Researcher: What surface of POP5, the ribonuclease P/MRP subunit from Trichinella, does this antibody Fv cover?

The target: MVKAKYRYCVFQVILDPSVELPHSSVTSSTIYGAVTAAIKSVFGECGLGQCKHLLKVKVFEDELGIVVIRVLDAHLQTLITSTPFIRQISRIPAILKCLFIGGSIRACEKATLNYHRNNLIKDLPKASLSDSSIIMNTLKSFYMA

The starting Fv: VH: QVQLVQSGAEVKKPGSSVKVSCKASGYTSDWDPMHWVRQAPGQGLEWMGWIDFDDGDTQYNEKFKGRVTITADKSTSTAYMELSSLRSEDTAVYYCARSDDEDDYWGQGTTVTVSS VL: DIQMTQSPSSLSASVGDRVTITCKASQNIGSILAWYQQKPGKAPKSLISSADDRESGVPSRFSGSGSGTDFTLTISSLQPEDFATYFCQQDVNEPSTFGQGTKVEIK

Backbone model:
């Protein structure tokens, strides 16, 4: 407990194509619910009870769909094995795509910024350069170290 | 290089409250929890709760819920543990503690003595 | 709450002795058990995590074993600096709980 090894898992929330973020039914709380339901489905009540210890959605950026989940290293495999079985969040068809697993917020911050910068550059038309600046500033404030 | 420095020893009367501070330095993550653990004289350790510095979220041992309040001041990197309605059985050394991938880090301990 | 029970409460041993300390959990905790060493007047220090994983800088004479409910810390050849109190801790569920401790004294 006091000497504990924490892992921070960065996921991309991917919703049904007909649904856009932000969405009122997709929150840190409902993501936590989807995650714990998947763990229960795969590992049963006992596995869920153990994995829930220090399991927490640390941040959810609701426009970009980036979520960071803290888990004890001892339970990392339980989490990672379970999350591919998520098919919905609060009855909205959805999956979580794992982007990065790190031991620190700074490693997760760097990985998230790099991922998003690459996707912003690839997906932005010229006319949305001001939108790109707003998005990058939002991410920076969200991950302020 | 990581240090946790706690406030000094306290002598308290039954029914009063105590607030112990723990200042962290050299630690690089506010997302890792800080724990509070106590040890009565000649006894084992007892986990009291933890706090996340980044948002102030806490979890308490139900044994202490209602009497313990754990807070943090992110700007000074200081956590606080307040225990109210003190009894003689609350006499103990109180520790704050954190860890990273390499090691665990403990404050030096704060002795709280509850006597009339 | 998960209760952790250590045996013995204390023991006397000589330098070079093999020392065995046991810890029993009131329910299955898998391998999510840690061992700590505490010297008089000092804060505890972690020795072993995940039942058998020695922490960095911990001498190889310390070993842990067990899973489920029964766990053992072994010191294969006791050294003068090993006279201390040892605690186990479960980290499966909140509240995290400790054993009552085992004091290892010089004979």
């Amino acid at each position: 407990m006091v000497k504990a090894k924490y892992r921070y898992c960065v996921f991309q929330v991917i919703l049904d194509p007909s649904v856009e973020l932000p969405h009122s039914s997709v929150t840190s709380s409902t993501i936590y619910g989807a995650v714990t339901a998947a763990i229960k489905s795969v590992f049963g009540e006992c596995g869920l009870g153990q994995c829930k210890h220090l399991l927490k959605v640390k941040v959810f950026e609701d426009e970009l769909g980036i979520v960071v989940i803290r888990v004890l290293d001892a339970h990392l495999q339980t989490l990672i094995t379970s999350t591919p079985f998520i098919r919905q969040i609060s009855r909205i068809p959805a999956i979580l795509k794992c982007l990065f697993i790190g031991g620190s917020i700074r490693a997760c911050e760097k990985a998230t910024l790099n991922y998003h910068r690459n996707n912003l550059i690839k997906d932005l038309p010229k006319a949305s350069l001001s939108d790109s600046s707003i998005i990058m500033n939002t991410l920076k404030s969200f991950y302020m170290a | 290089q990581v240090q946790l420095v706690q406030s000094g020893a306290e002598v308290k009367k039954p029914g009063s409250s105590v607030k112990v501070s723990c200042k962290a330095s050299g630690y690089t993550s506010d997302w890792d929890p800080m724990h509070w653990v106590r040890q009565a004289p000649g006894q084992g350790l007892e986990w009291m709760g933890w706090i996340d510095f980044d948002d102030g979220d806490t979890q308490y041992n139900e044994k202490f819920k209602g009497r313990v309040t754990i807070t943090a001041d992110k700007s000074t990197s200081t956590a606080y543990m307040e225990l109210s309605s003190l009894r003689s059985e609350d006499t103990a050394v109180y520790y704050c503690a954190r860890s990273d991938d390499e090691d665990d880090y403990w404050g030096q301990g704060t002795t709280v003595t509850v006597s009339s | 709450d998960i209760q952790m029970t250590q045996s013995p409460s204390s023991l006397s041993a000589s330098v070079g002795d093999r020392v065995t300390i046991t810890c029993k959990a009131s329910q299955n905790i898998g391998s999510i058990l840690a061992w700590y060493q505490q010297k008089p007047g000092k804060a505890p220090k972690s020795l072993i995590s995940s039942a058998d994983d020695r922490e960095s800088g911990v001498p190889s004479r310390f070993s842990g074993s067990g899973s489920g409910t029964d766990f053992t810390l072994t010191i294969s050849s006791l050294q003068p600096e090993d006279f201390a109190t040892y605690f186990c801790q479960q980290d499966v569920n909140e509240p995290s709980t400790f054993g009552q401790g085992t004091k290892v004294e010089i004979k």

Modeller: It covers the N-terminal tail, strands bearing aromatic and basic side chains, and neighbouring loops and helices. All structures and binding effects here are computed estimates, not measurements. Binder residues carry H: or L: for heavy or light chain, and target residues have no prefix. Numbering is sequential along each chain.

Researcher: I need something at least as good as the baseline, our best design so far. Does H:p.Asp100Tyr/L:p.Ile29Val/L:p.Ile32Lys qualify?

Modeller: The H:Asp100 backbone hydrogen-bonds to Lys3, L:Ile32 grazes His75, and L:Ile29 has no steady contact. The variant is predicted to fall short. L:Lys32 gains a salt bridge to Asp73 and meets Ala74, but H:Tyr100 only brushes Arg106. Losing the Lys3 bond may outweigh those gains.

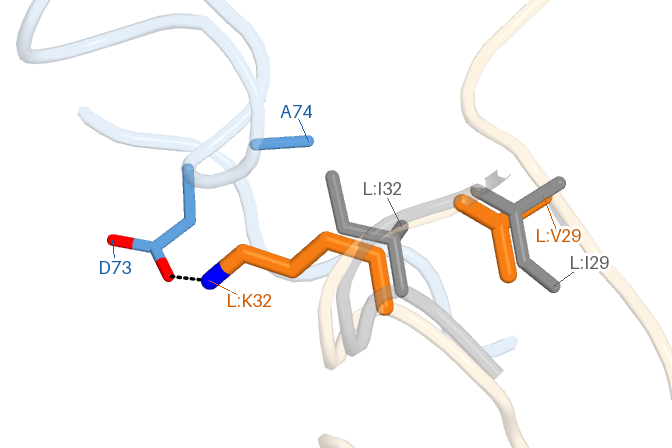
L:p.Ile29Val/L:p.Ile32Lys with Asp73 and Ala74, the old binder overlaid on the new pose, with old side chains gray, new ones orange and target residues blue. Here and below, any dashes link polar atoms that lie close in one sampled model; only those that persist from model to model count as bonds in the text.

Researcher: Would H:p.Asp101Glu be a gain or a loss?

Modeller: H:Asp101, in CDR-H3, forms a salt bridge with Arg7. The prediction is neither. The longer glutamate rests against Gly103 instead, apparently an even trade.

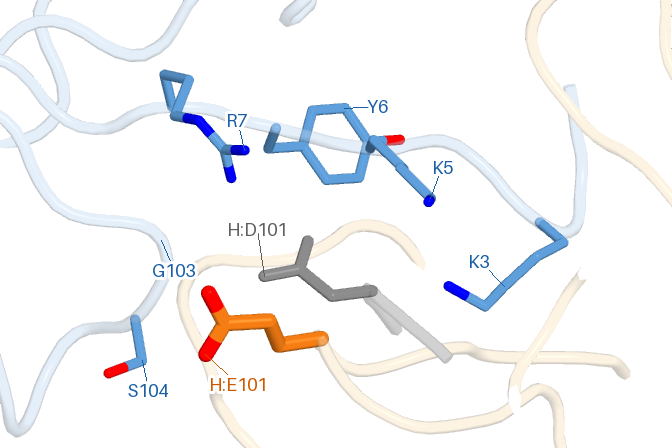
H:p.Asp101Glu with Lys3, Arg7, Gly103 and Ser104.

Researcher: I'm considering ordering H:p.Trp31Glu/L:p.Glu94Ser. Does it bind better or worse?

Modeller: H:Trp31, in CDR-H1, nestles among Tyr8, Lys58, Val59, Val68, Ile105 and Tyr143, while L:Glu94 touches His53. Predicted binding is far worse, and no reliable pose emerges. Glutamate probably cannot replace a large ring in that mostly hydrophobic patch, though neither mutation is isolated.

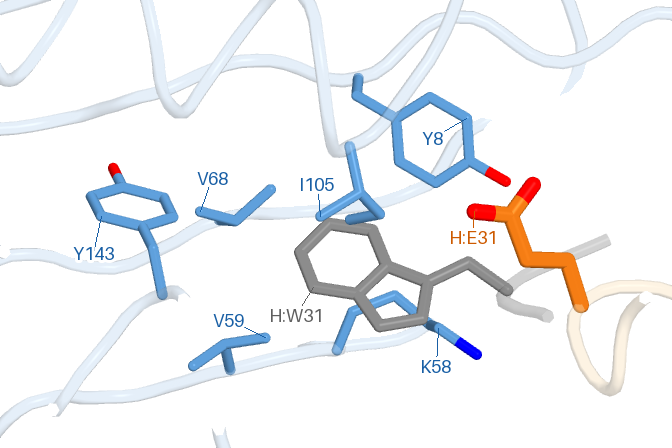
H:p.Trp31Glu with Tyr8, Val68, Ile105 and Tyr143.

Researcher: Does H:p.Trp31Gln/H:p.Pro33Trp at least match the baseline?

Modeller: This replaces the same tryptophan along with H:Pro33, which lies against Tyr6. It is predicted to fall far short, with no dependable placement. Losing the ring at H:31 is again a plausible cause, and added bulk at H:33 may contribute.

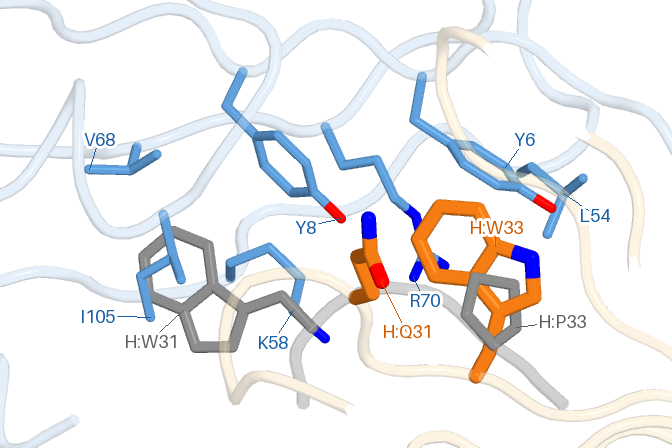
H:p.Trp31Gln/H:p.Pro33Trp overlaid on the earlier pose, with Tyr6, Tyr8, Val68 and Ile105.

Researcher: Is H:p.Ser29Leu/H:p.Asp54Thr/H:p.Arg98Lys a gain or a loss?

Modeller: H:Asp54 pairs with Lys58, while H:Ser29 skims Ile105 and H:Arg98 skims Val2. A large loss is predicted. The pose is uncertain, so I can only suspect the missing charge or altered loop shapes.

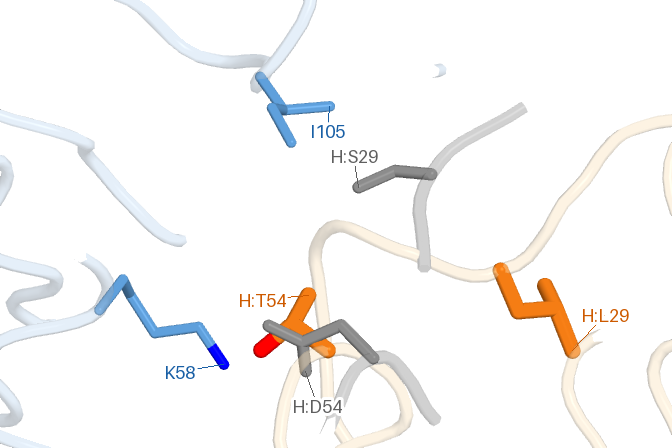
H:p.Ser29Leu/H:p.Asp54Thr overlaid on the earlier pose, with Lys58 and Ile105.

Researcher: If I order L:p.Asn93Thr, should I expect better or worse binding?

Modeller: L:Asn93, in CDR-L3, lightly touches Gly49, Gln50 and His53. Expect about the same. Threonine just brushes Gln50, suggesting that these peripheral contacts matter little.

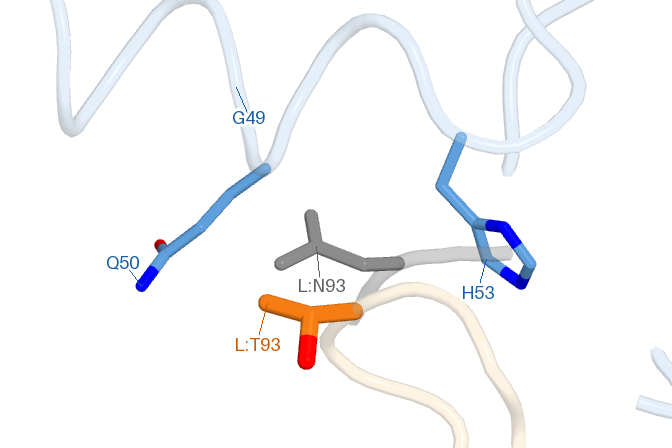
L:p.Asn93Thr with Gly49, Gln50 and His53.

Researcher: Does H:p.Asp103Gln/L:p.Gln89Tyr/L:p.Glu94Thr clear the baseline's bar?

Modeller: H:Asp103 grazes Lys3, L:Gln89 sits against Met1, and L:Glu94 meets His53. The variant is predicted to miss by a wide margin, without a trustworthy pose. Tyrosine might crowd the target's N-terminus, but the other mutations could also be responsible.

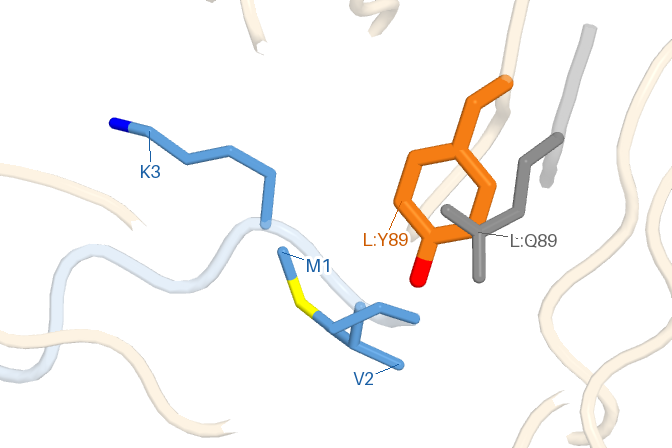
L:p.Gln89Tyr with Met1, Val2 and Lys3.

Researcher: Would H:p.Asp103Gly alone help or hurt?

Modeller: That CDR-H3 aspartate has only its glancing contact with Lys3. The computed result is a loss, with the pose unresolved. So faint a contact hardly explains it; glycine may loosen the loop.

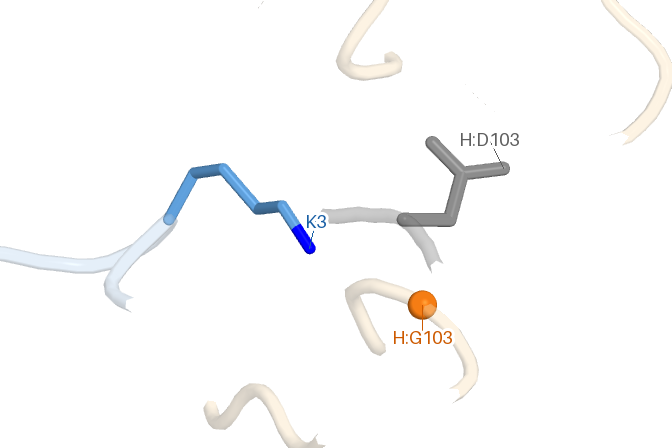
H:p.Asp103Gly with Lys3.

Researcher: Is H:p.Asp32Asn/H:p.Asp57Gly/H:p.Asp104Asn a better or worse one to order?

Modeller: H:Asp32 touches Tyr6 and hydrogen-bonds to Tyr8, H:Asp57 pairs with Lys56, and H:Asp104 lies against Lys3. Predicted binding is about the same. H:Asn32 keeps only faint contacts and the other two disengage. New packing by H:Asp30 on Ala145, and by H:Trp31 and H:Asp54 on Lys56, may compensate.

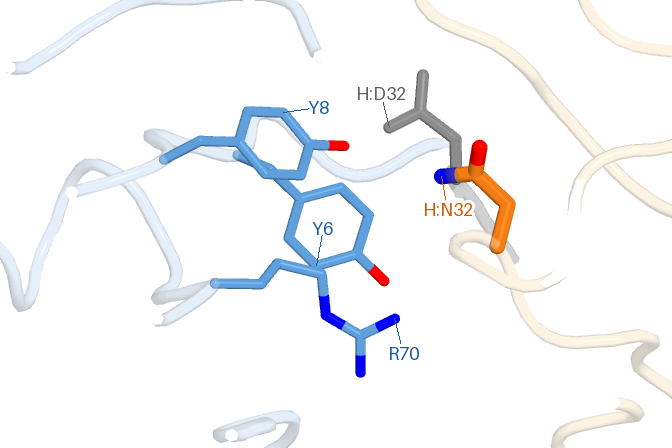
H:p.Asp32Asn with Tyr6, Tyr8 and Arg70.

Researcher: Is L:p.Ile32Arg/L:p.Asp91Trp at least as good as the baseline?

Modeller: L:Ile32 skims His75, while L:Asp91 hydrogen-bonds to His53 and the Met1 backbone. The prediction falls short and offers no reliable pose. Tryptophan plausibly disrupts that compact polar network, though arginine's share is unknown.

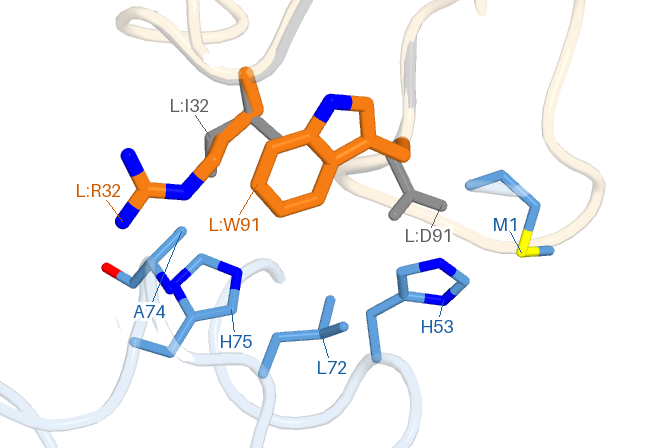
L:p.Ile32Arg/L:p.Asp91Trp overlaid on the earlier pose, with Met1, His53 and His75.

Researcher: Gain or loss for H:p.Trp50Met/H:p.Asp52Gly/L:p.Asp91Asn?

Modeller: H:Trp50 leans on Leu54, H:Asp52 forms salt bridges with Lys56, Lys58 and Arg70, and L:Asp91 holds Met1 and His53. A loss is predicted. H:Met50 still reaches Leu54 and L:Asn91 keeps His53, but the Met1 bond and H:Asp52's bridges disappear. Removing those acids is the likely cost.

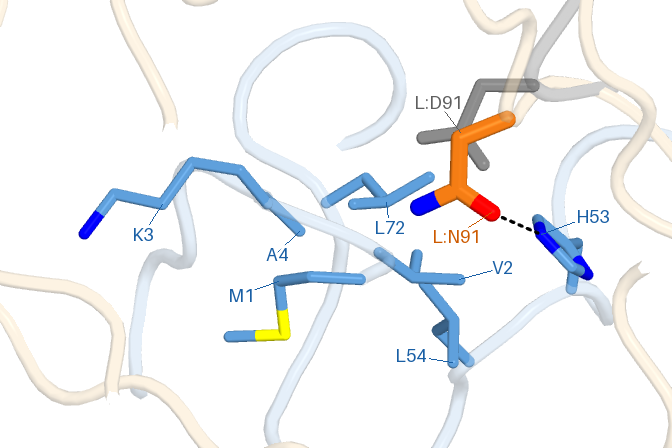
L:p.Asp91Asn with Met1, Val2 and His53.

Researcher: Before I order H:p.Asp32Thr/L:p.Asn93Thr, does it bind better or worse?

Modeller: H:Asp32 contacts Tyr6 and Tyr8, and L:Asn93 skirts Gly49, Gln50 and His53. Predicted binding improves, making this the new baseline. H:Thr32 stays against Tyr6 without the Tyr8 bond, and L:Thr93 has no steady contact. Since L:p.Asn93Thr alone is neutral, H:Thr32 probably helps, alone or in combination, perhaps because its methyl group suits an aromatic neighbour.

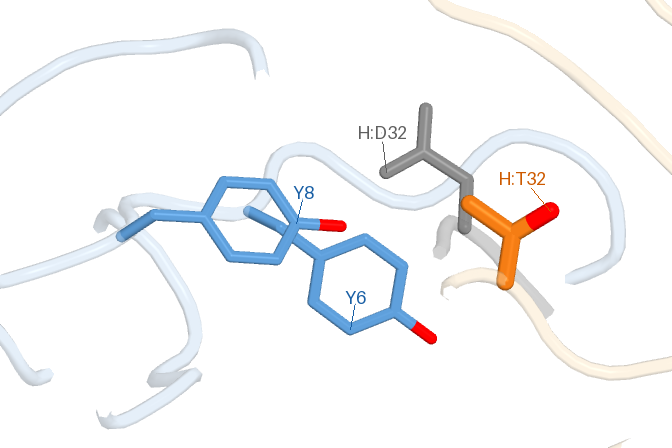
H:p.Asp32Thr with Tyr6 and Tyr8.

Researcher: Does adding L:p.Val92Ala meet that new bar?

Modeller: In this baseline, L:Val92 only grazes His53. The variant is predicted to surpass the bar and becomes the baseline. Alanine grazes His53 too, so the contacts do not explain the gain.

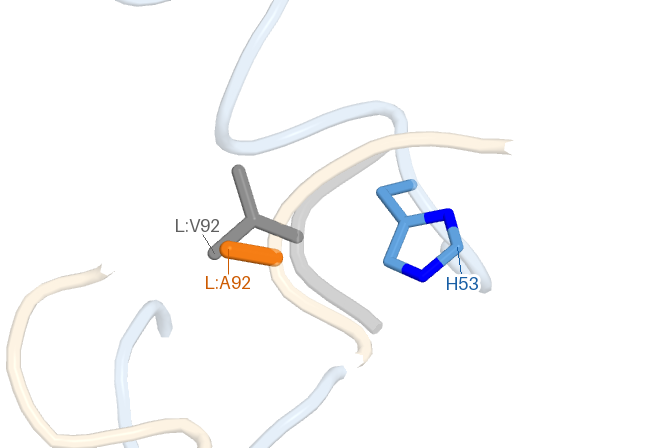
L:p.Val92Ala with His53.

Researcher: Would H:p.His35Tyr/H:p.Asp100Asn be a gain or a loss?

Modeller: H:His35 hydrogen-bonds to the Met1 backbone and touches Val2, while the H:Asp100 backbone bonds to Lys3. The modelled loss is large, with no dependable pose. Tyrosine may be too big beside the target's tail, although the lost charge could also matter.

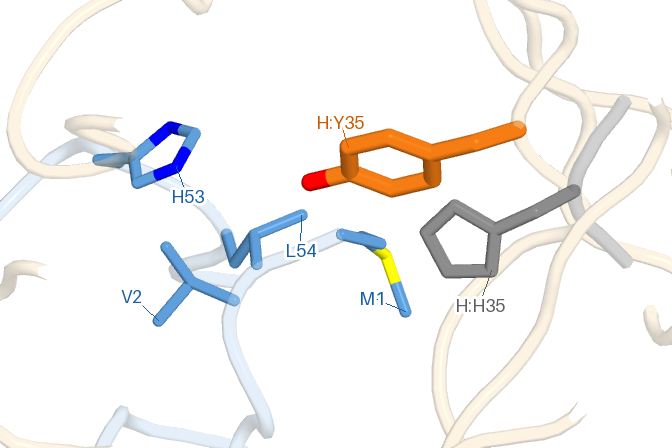
H:p.His35Tyr with Met1, Val2, His53 and Leu54.

Researcher: Would ordering H:p.Ser99Ala/H:p.Asp101Glu/L:p.Glu94Gly get me a better or worse binder?

Modeller: H:Ser99 bonds to the Val2 backbone and touches Lys3, H:Asp101 now rests on Ser104, and L:Glu94 meets His53. Better, by prediction, so all three mutations join the baseline. H:Ala99 fits against Val2 and Lys3, while L:Gly94 lets go. H:Glu101 keeps Ser104, hydrogen-bonds to the Ile105 backbone and uses its own backbone to bond with Lys3. H:Trp31 also gains a bond to the Tyr143 backbone. These bonds may help, but H:p.Asp101Glu alone is neutral in the starting design, so the credit belongs to the combination.

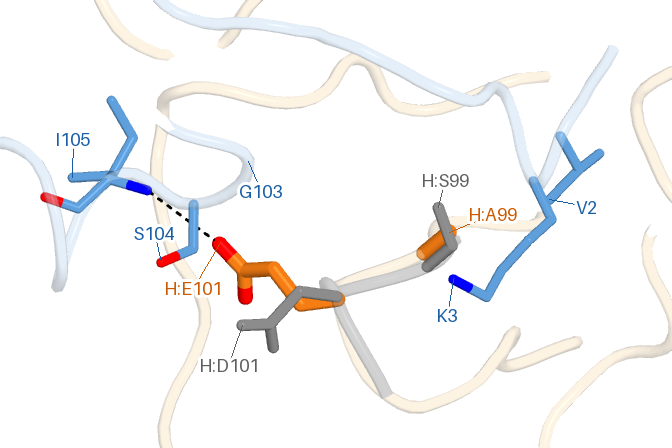
H:p.Ser99Ala/H:p.Asp101Glu with Val2, Lys3, Ser104 and Ile105.

Researcher: Does H:p.Asp103Gly hold its own against this baseline?

Modeller: H:Asp103 still just brushes Lys3. The variant is predicted to fall far short. Glycine brushes Lys3 too, but the bonds from H:Glu101 to Lys3 and H:Trp31 to Tyr143 vanish, as does L:Ser49's contact with Lys5. That suggests the aspartate supports the loop's shape.

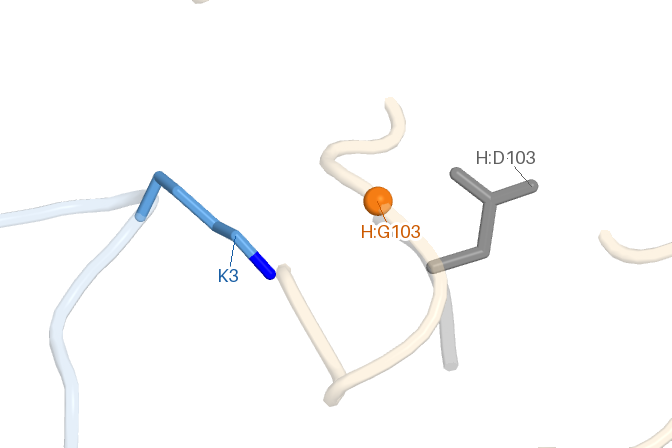
H:p.Asp103Gly with Lys3.

Researcher: Which design comes out best overall?

Modeller: The one carrying H:p.Asp32Thr/H:p.Ser99Ala/H:p.Asp101Glu and L:p.Val92Ala/L:p.Asn93Thr/L:p.Glu94Gly. It is predicted to bind far better than the start, with moderate confidence in the modelled interface.

Its sequence: VH: QVQLVQSGAEVKKPGSSVKVSCKASGYTSDWTPMHWVRQAPGQGLEWMGWIDFDDGDTQYNEKFKGRVTITADKSTSTAYMELSSLRSEDTAVYYCARADEEDDYWGQGTTVTVSS VL: DIQMTQSPSSLSASVGDRVTITCKASQNIGSILAWYQQKPGKAPKSLISSADDRESGVPSRFSGSGSGTDFTLTISSLQPEDFATYFCQQDATGPSTFGQGTKVEIK

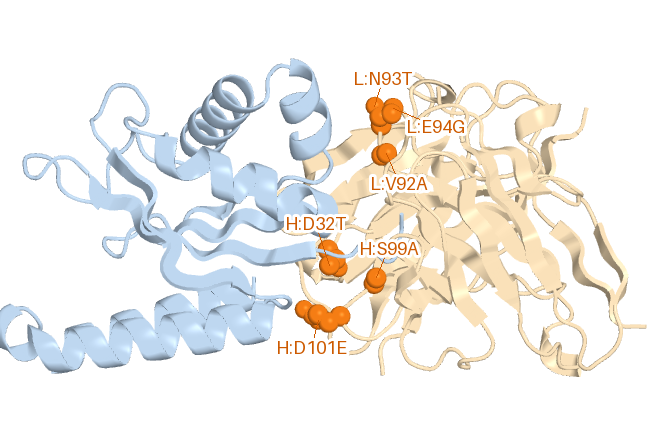
The whole final complex, with the target pale blue, the binder pale orange and side chains that differ from the start as orange spheres.

Researcher: So what does this target want from a binder?

Modeller: The predictions favor a large aromatic at H:31 against Tyr8, Val68 and Ile105. They favor acids at H:52, H:54 and H:55 facing the Lys56, Lys58 and Arg70 cluster, and at L:53 and L:55 beside the tail's lysines. The tail's tip is held by H:His35, H:Trp106, L:Tyr36, L:Gln89 and L:Asp91, which also bonds to His53.

Around these anchors, they favor threonine at H:32, alanine at L:92, and H:Ala99, H:Glu101 and L:Gly94 together. They argue against glycine at H:103, despite its faint contact. On the less direct evidence of combined mutations, they also discourage polar replacements for H:Trp31, stripping the acids at H:52 or H:54, and bulkier rings at H:35, L:89 or L:91, where the target's N-terminus appears to need room.